Side-chain choices in a minibinder against Avd

A tryptophan, flanked by a methionine and two arginines, stands out on a helical face of Avd, a bacterial diversity-generating retroelement protein. The binder facing it has 66 residues and three helices. All structures here are predicted, and every outcome is computed from them rather than measured.

Target sequence: MWRSVLSGTRGFVLWQKAEDFTEYLFPIIDRFPKHEKFALCSQIKNTCYEVLKLIIRTNKSRQKTPGLYEIDTQLEMLRWLIRHSHRRKYLSHHSYETDAKRVDELGCIVGGLLKGS

Starting binder: MITEEQKEKAIELFLKFMKLIPSGSSEETTTKAYDAKYSFFNENGFDFKDFNEMDEEARKELRRRQ

The two are predicted to dock like this:
């Protein structure tokens, strides 16, 4: 049922990749130092949840463009938080590169949707 | 129990941080804003539930101000 609400090739891809990235990322950040649980980790998780919520809201909206810009802003936030995690040495360079590339991929999908909206 | 004044201050700290990200501000400036919101939370006894509430309110306010 949820997949039928996100019809369209790029809309479905955006949802799938965002959900997959969330499932990939959370176990990684759960290994951060315990003092980050309610700080950096919580902020990363909340930003990921906001992206997922915005995809759903945008799919239900008549005009997609405002929601797509909101998603793009959240992806910029997520990119900053991941870069900050690497600066704090919580992520290896390889893990950071992988995470950054996946956020960039989501951004490219949003950019494509903005061009077709 | 957090006061309305504490809530308003928390929301403004989250908004400041959130606005700095797309503005292209320096890493030093953005990190200071990030640290300030968490310091305020620690100093004022906010818990995880309050943190999520203030984050959500700030996100709503950011959209309102657009």
């Amino acid at each position: 049922m949820w997949r039928s609400v996100l019809s369209g090739t790029r809309g479905f891809v955006l949802w799938q990749k965002a959900e997959d990235f969330t499932e990939y990322l959370f176990p990684i950040i759960d290994r951060f130092p315990k003092h980050e649980k309610f700080a950096l980790c919580s902020q990363i998780k909340n930003t990921c949840y906001e992206v997922l919520k915005l995809i759903i809201r945008t799919n239900k909206s008549r005009q997609k463009t405002p929601g797509l810009y909101e998603i793009d802003t959240q992806l910029e936030m997520l990119r900053w938080l991941i870069r900050h995690s690497h600066r704090r040495k919580y992520l290896s360079h390889h893990s950071y590169e992988t995470d950054a590339k996946r956020v960039d991929e989501l951004g490219c999908i949003v950019g494509g949707l903005l061009k077709g909206s | 129990m957090i006061t309305e004044e504490q809530k308003e201050k928390a929301i403004e700290l989250f908004l400041k941080f959130m606005k700095l990200i797309p503005s292209g501000s320096s890493e030093e400036t953005t990190t200071k804003a990030y640290d300030a919101k968490y310091s305020f939370f620690n100093e004022n006894g906010f818990d995880f539930k309050d943190f999520n509430e203030m984050d959500e309110e700030a996100r709503k306010e950011l959209r309102r101000r657009q």

Each trial makes one mutation in the parent, meaning the best binder so far.

Q: Binder Y34, in helix 2, rests against target W80. Rank Y34F against the parent: which is predicted to bind more strongly?

A: The parent is. The variant cannot be placed reliably. Only the hydroxyl is removed, which suggests that it helps seat the ring.

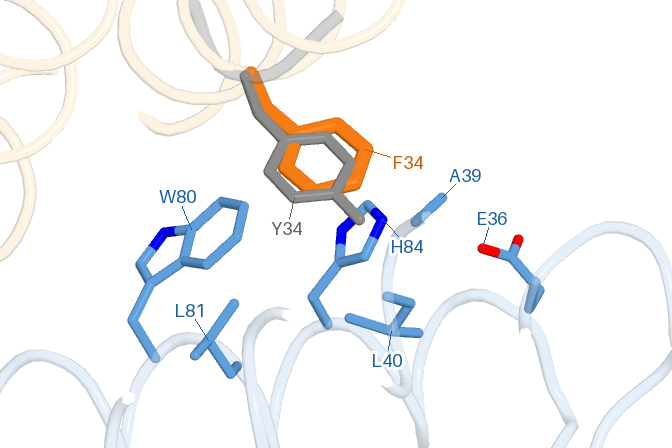
Y34F laid onto the parent's pose, with the old side chain gray, the new one orange, and target residues including E36, W80 and H84 blue. Dashes in these pictures mark polar contacts in a single prediction; the text goes by what most predictions agree on, which may be fewer bonds.

Q: Binder F17, in helix 1, lies against target M77 and W80. Is F17L a weaker or stronger partner?

A: Much weaker, by prediction. No dependable pose emerges, perhaps because leucine cannot cover this hydrophobic patch as a flat ring does.

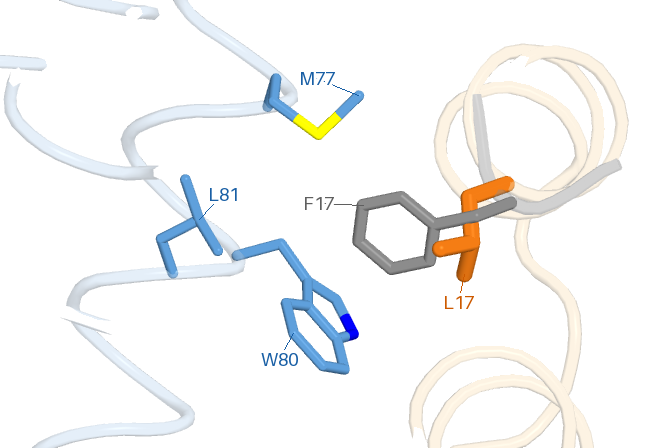
F17L laid onto the parent's pose, beside target M77, W80 and L81.

Q: Binder F14, in helix 1, grazes target Q43. How does F14L stack up against the parent?

A: Ahead in predicted binding, so L14 is kept. Leucine also just brushes Q43, but the binder shifts and its F17 loses contact with target M77. Less bulk may let the helices settle better.

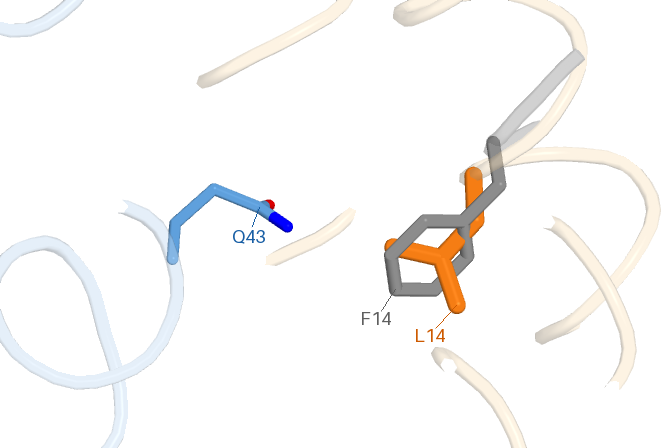
F14L beside target Q43.

Q: Binder F48, in helix 3, leans on target F38. How should F48G be ranked?

A: Above the parent in modelled binding, and G48 carries forward. Glycine hardly reaches F38, and the pose shifts. The large ring may have hindered the fit elsewhere.

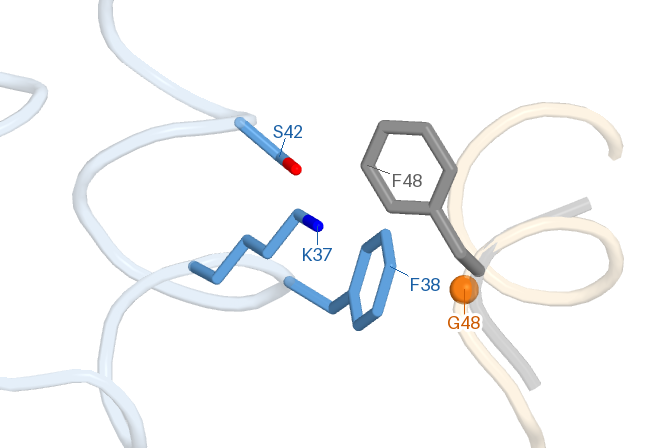
F48G beside target K37, F38 and S42.

Q: Binder N42, in helix 2, has no consistent target contact. Is N42K worse at binding than the parent?

A: No, it is predicted to be better, and is kept. Lysine finds no steady partner here either, so the contacts leave the gain unexplained.

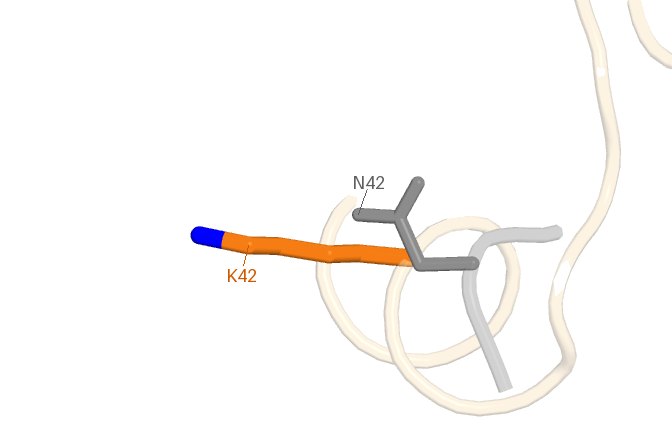
N42K, with no target residue close enough to draw.

Q: Binder T30, in helix 2, sits against target W80. Which binds more strongly, T30E or the parent?

A: The parent, by a wide computed margin. The variant has no convincing placement. A longer, charged side chain probably fits poorly against the indole ring.

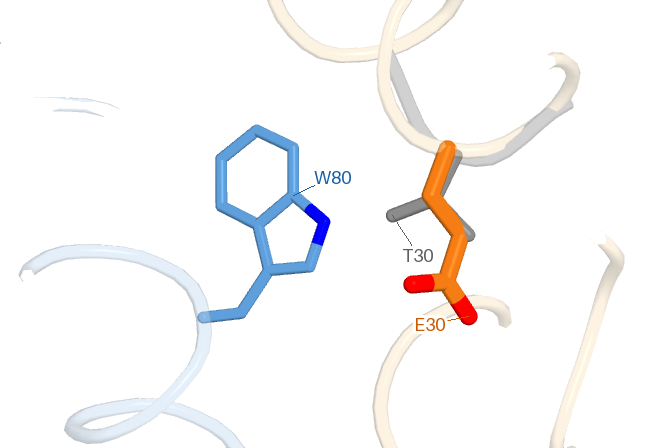
T30E laid onto the parent's pose, beside target W80.

Q: Binder F17 now rests on target W80. Is F17Y a weaker or stronger partner?

A: Far weaker, the prediction suggests. The binder adopts a different pose, with its tyrosine hydrogen-bonding to target R102. The original hydrophobic site may not accommodate a hydroxyl.

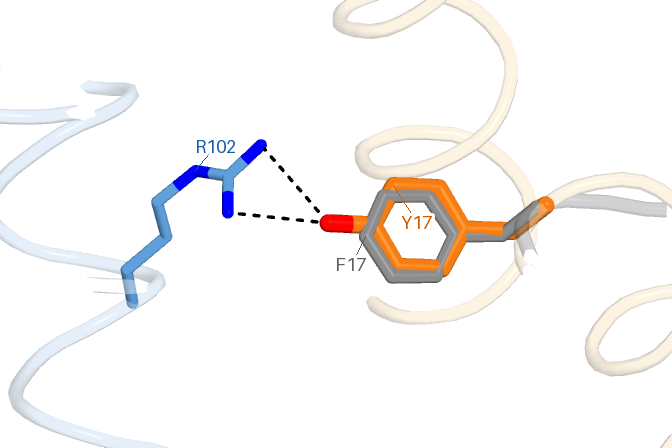
F17Y beside target R102, with the parent laid onto the variant's pose.

Q: Binder I21, in helix 1, nestles among target E76, M77 and W80. How does I21V stack up?

A: Far behind the parent in predicted binding. Valine touches the same residues, and binder R63 gains contact with target E70. These contacts do not explain the loss, though being one carbon smaller may loosen the fit.

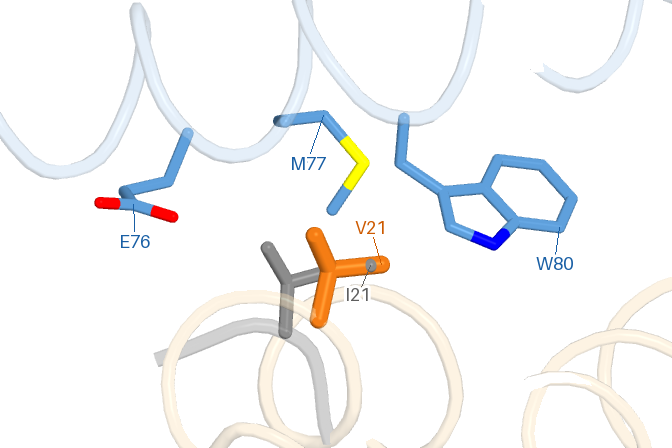
I21V beside target E76, M77 and W80.

Q: Binder F51, in helix 3, presses on target S42 and Q43. Where should F51T rank?

A: Above the parent in computed binding, so T51 stays. Threonine only skims target F38 and S42, but binder N52 gains a hydrogen bond to S42, and binder D55 settles against target N46. Removing the ring plausibly lets these polar neighbours approach.

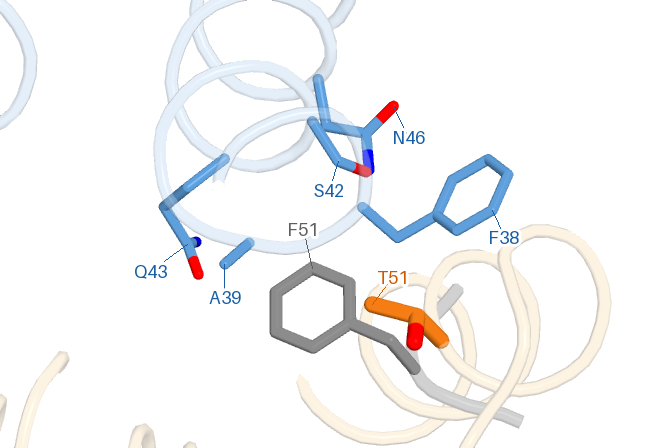
F51T among target F38, S42, Q43 and N46.

Q: Binder M18, in helix 1, touches target M77. Is M18T worse at binding than the parent?

A: Yes, it is predicted to be much worse, and its placement is uncertain. Short, polar threonine probably cannot replace methionine's flexible hydrophobic reach.

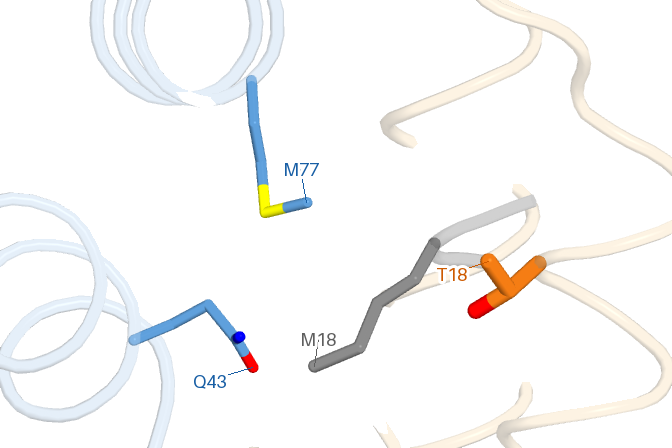
M18T laid onto the parent's pose, beside target Q43 and M77.

Q: Binder D55, in helix 3, hydrogen-bonds to target Q43 and lies against target N46. Rank D55E against the parent: which binds more strongly?

A: The parent is expected to, by far. Glutamate swaps the roles, resting on Q43 and hydrogen-bonding to N46. The charge is unchanged, so the extra length is the likely problem.

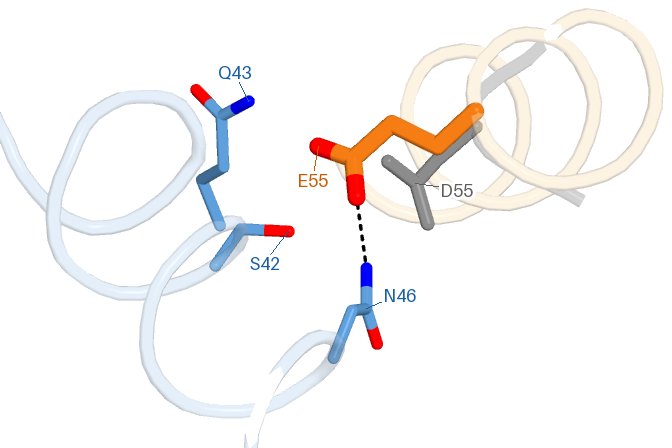
D55E beside target S42, Q43 and N46.

Q: Binder R63, in helix 3, forms salt bridges with target E50 and E70, close to the target's positive R57. Is R63T a weaker or stronger partner?

A: Apparently neither, as modelled, and the parent stays. Threonine just grazes E70, and binder D55 no longer lies against target N46. Relief from repulsion may offset the lost salt bridges.

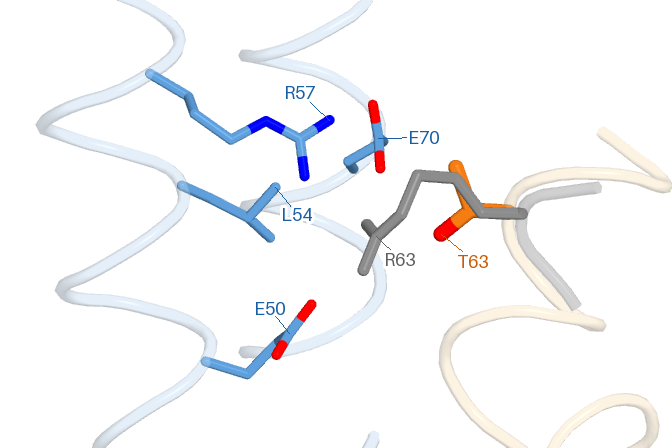
R63T beside target E50, R57 and E70.

Q: Binder T51 lightly touches target F38 and S42. How does T51V stack up against the parent?

A: Behind it in predicted binding. Valine makes the same light contacts, while binder E27 gains packing against target R87 and binder Y38 loses it against target E36. The side chains are similar in size, so threonine's hydroxyl may suit these partly polar surroundings.

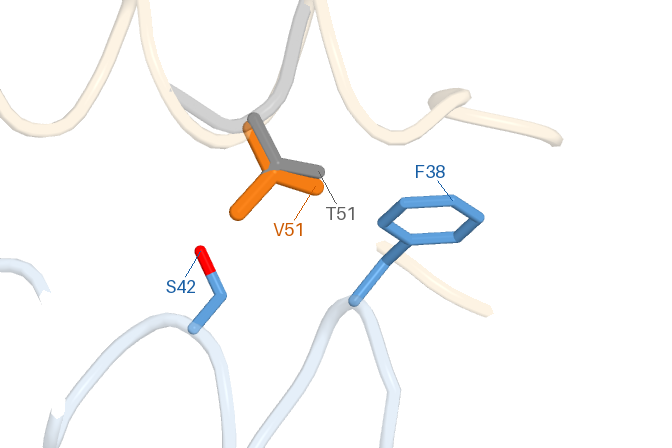
T51V beside target F38 and S42.

Q: Binder E27, in helix 2, hydrogen-bonds to target W80 and forms salt bridges with target R83 and R87. How should E27D be ranked?

A: Far below the parent in modelled binding. No reliable pose is found. Aspartate keeps the charge but is presumably too short to reach these partners together.

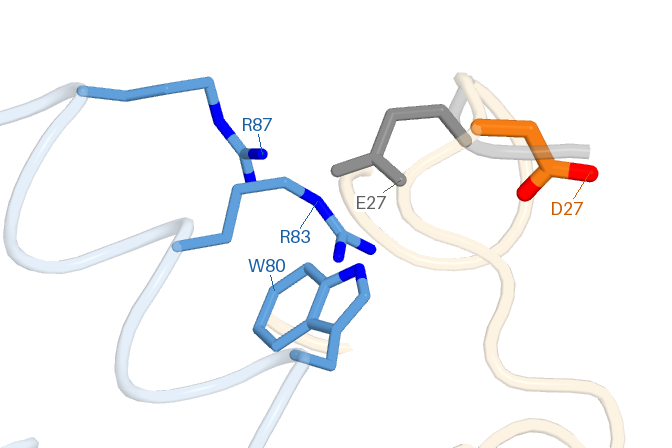
E27D laid onto the parent's pose, beside target W80, R83 and R87.

Q: In the current parent, binder F17 contacts both M77 and W80 of the target. Is F17I worse at binding?

A: Yes, far worse by prediction, with no trustworthy placement. Isoleucine is also hydrophobic, so the ring's shape seems to matter.

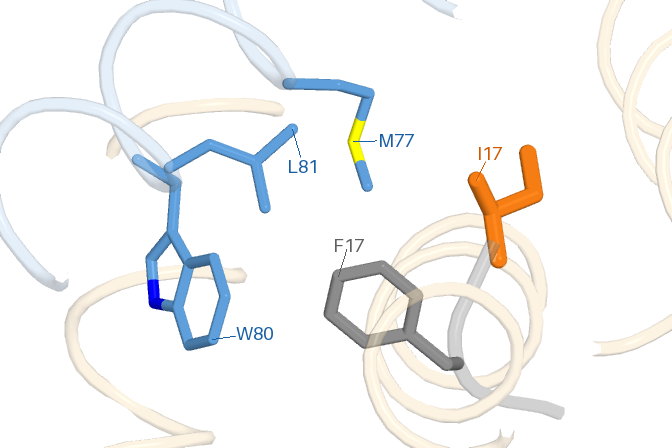
F17I beside target M77, W80 and L81.

Q: E27S puts serine in place of the binder glutamate that links target W80, R83 and R87. Which binds more strongly, variant or parent?

A: The parent, by a large predicted margin. The variant's pose is unresolved. Serine lacks both charge and reach, consistent with a need for a long acidic side chain.

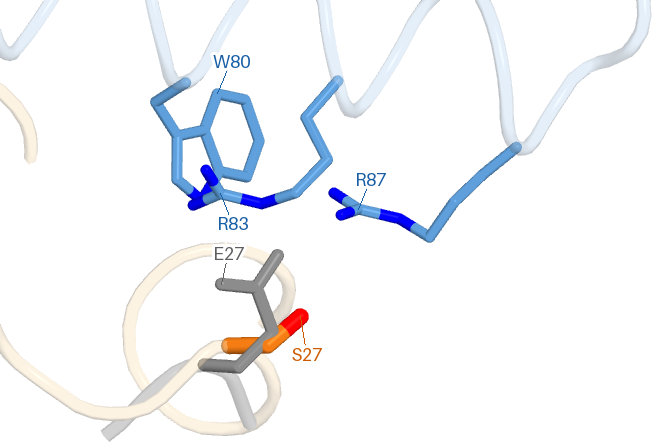
E27S laid onto the parent's pose, beside target W80, R83 and R87.

Q: F17R replaces the binder ring lying on target M77 and W80 with arginine. Is this a weaker or stronger partner?

A: Much weaker, as computed. The model settles on no clear arrangement, likely because a charge is costly to bury against this hydrophobic patch.

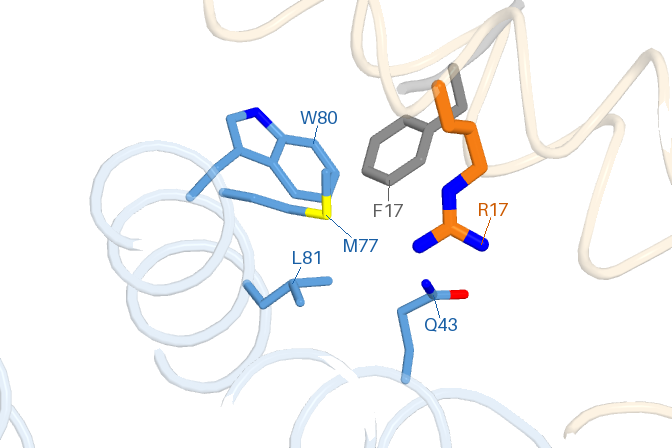
F17R beside target Q43, M77, W80 and L81.

Q: Binder P22, in helix 1, touches target T73. How does P22R stack up against the parent?

A: Ahead in predicted binding, and R22 is kept. Arginine still rests on T73, while binder D55 loses its packing against target N46. The contacts offer no clear reason, though replacing proline may relax the end of the helix.

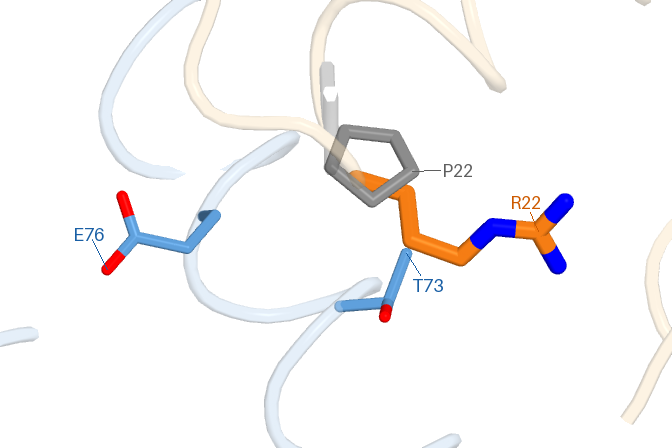
P22R beside target T73 and E76.

The best design combines F14L, P22R, N42K, F48G and F51T. It is predicted to bind far better than the start, with a confidently modelled interface.

Final binder: MITEEQKEKAIELLLKFMKLIRSGSSEETTTKAYDAKYSFFKENGFDGKDTNEMDEEARKELRRRQ

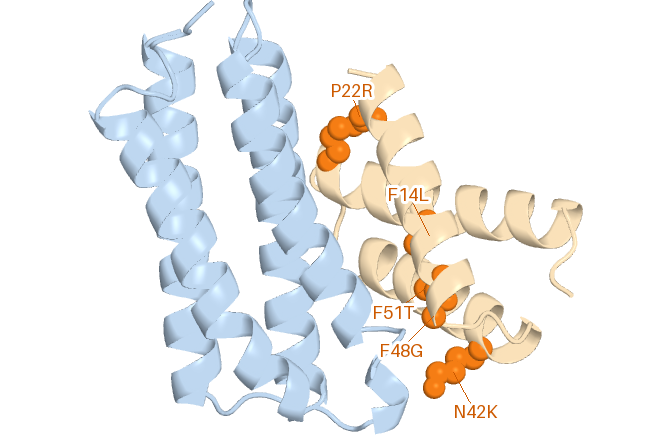
The whole final complex, with the target pale blue, the binder pale orange, and side chains that differ from the start as orange spheres.

The predictions favor a close hydrophobic fit around target M77 and W80. On the binder, that means phenylalanine at 17, methionine at 18, isoleucine at 21, compact threonine at 30 and tyrosine at 34. Beside them, a glutamate at binder position 27 reaches target W80, R83 and R87.

Along the target's polar stretch of S42, Q43 and N46, they favor short hydrogen-bonding side chains, as in binder N52 and D55, with smaller residues replacing phenylalanine at binder positions 14, 48 and 51. Binder K37, Y38 and R59 add hydrogen bonds but are untested. Basic residues are favored at binder positions 22 and 42, with K42 reaching the backbone of target H35 in the final model, while the salt bridges of binder R63 appear dispensable.

The binder changes to avoid, by these predictions, are losing the ring or adding polarity at 17, shortening 18, 21 or 27, placing glutamate at 30, removing the hydroxyl at 34 or 51, and lengthening the acid at 55.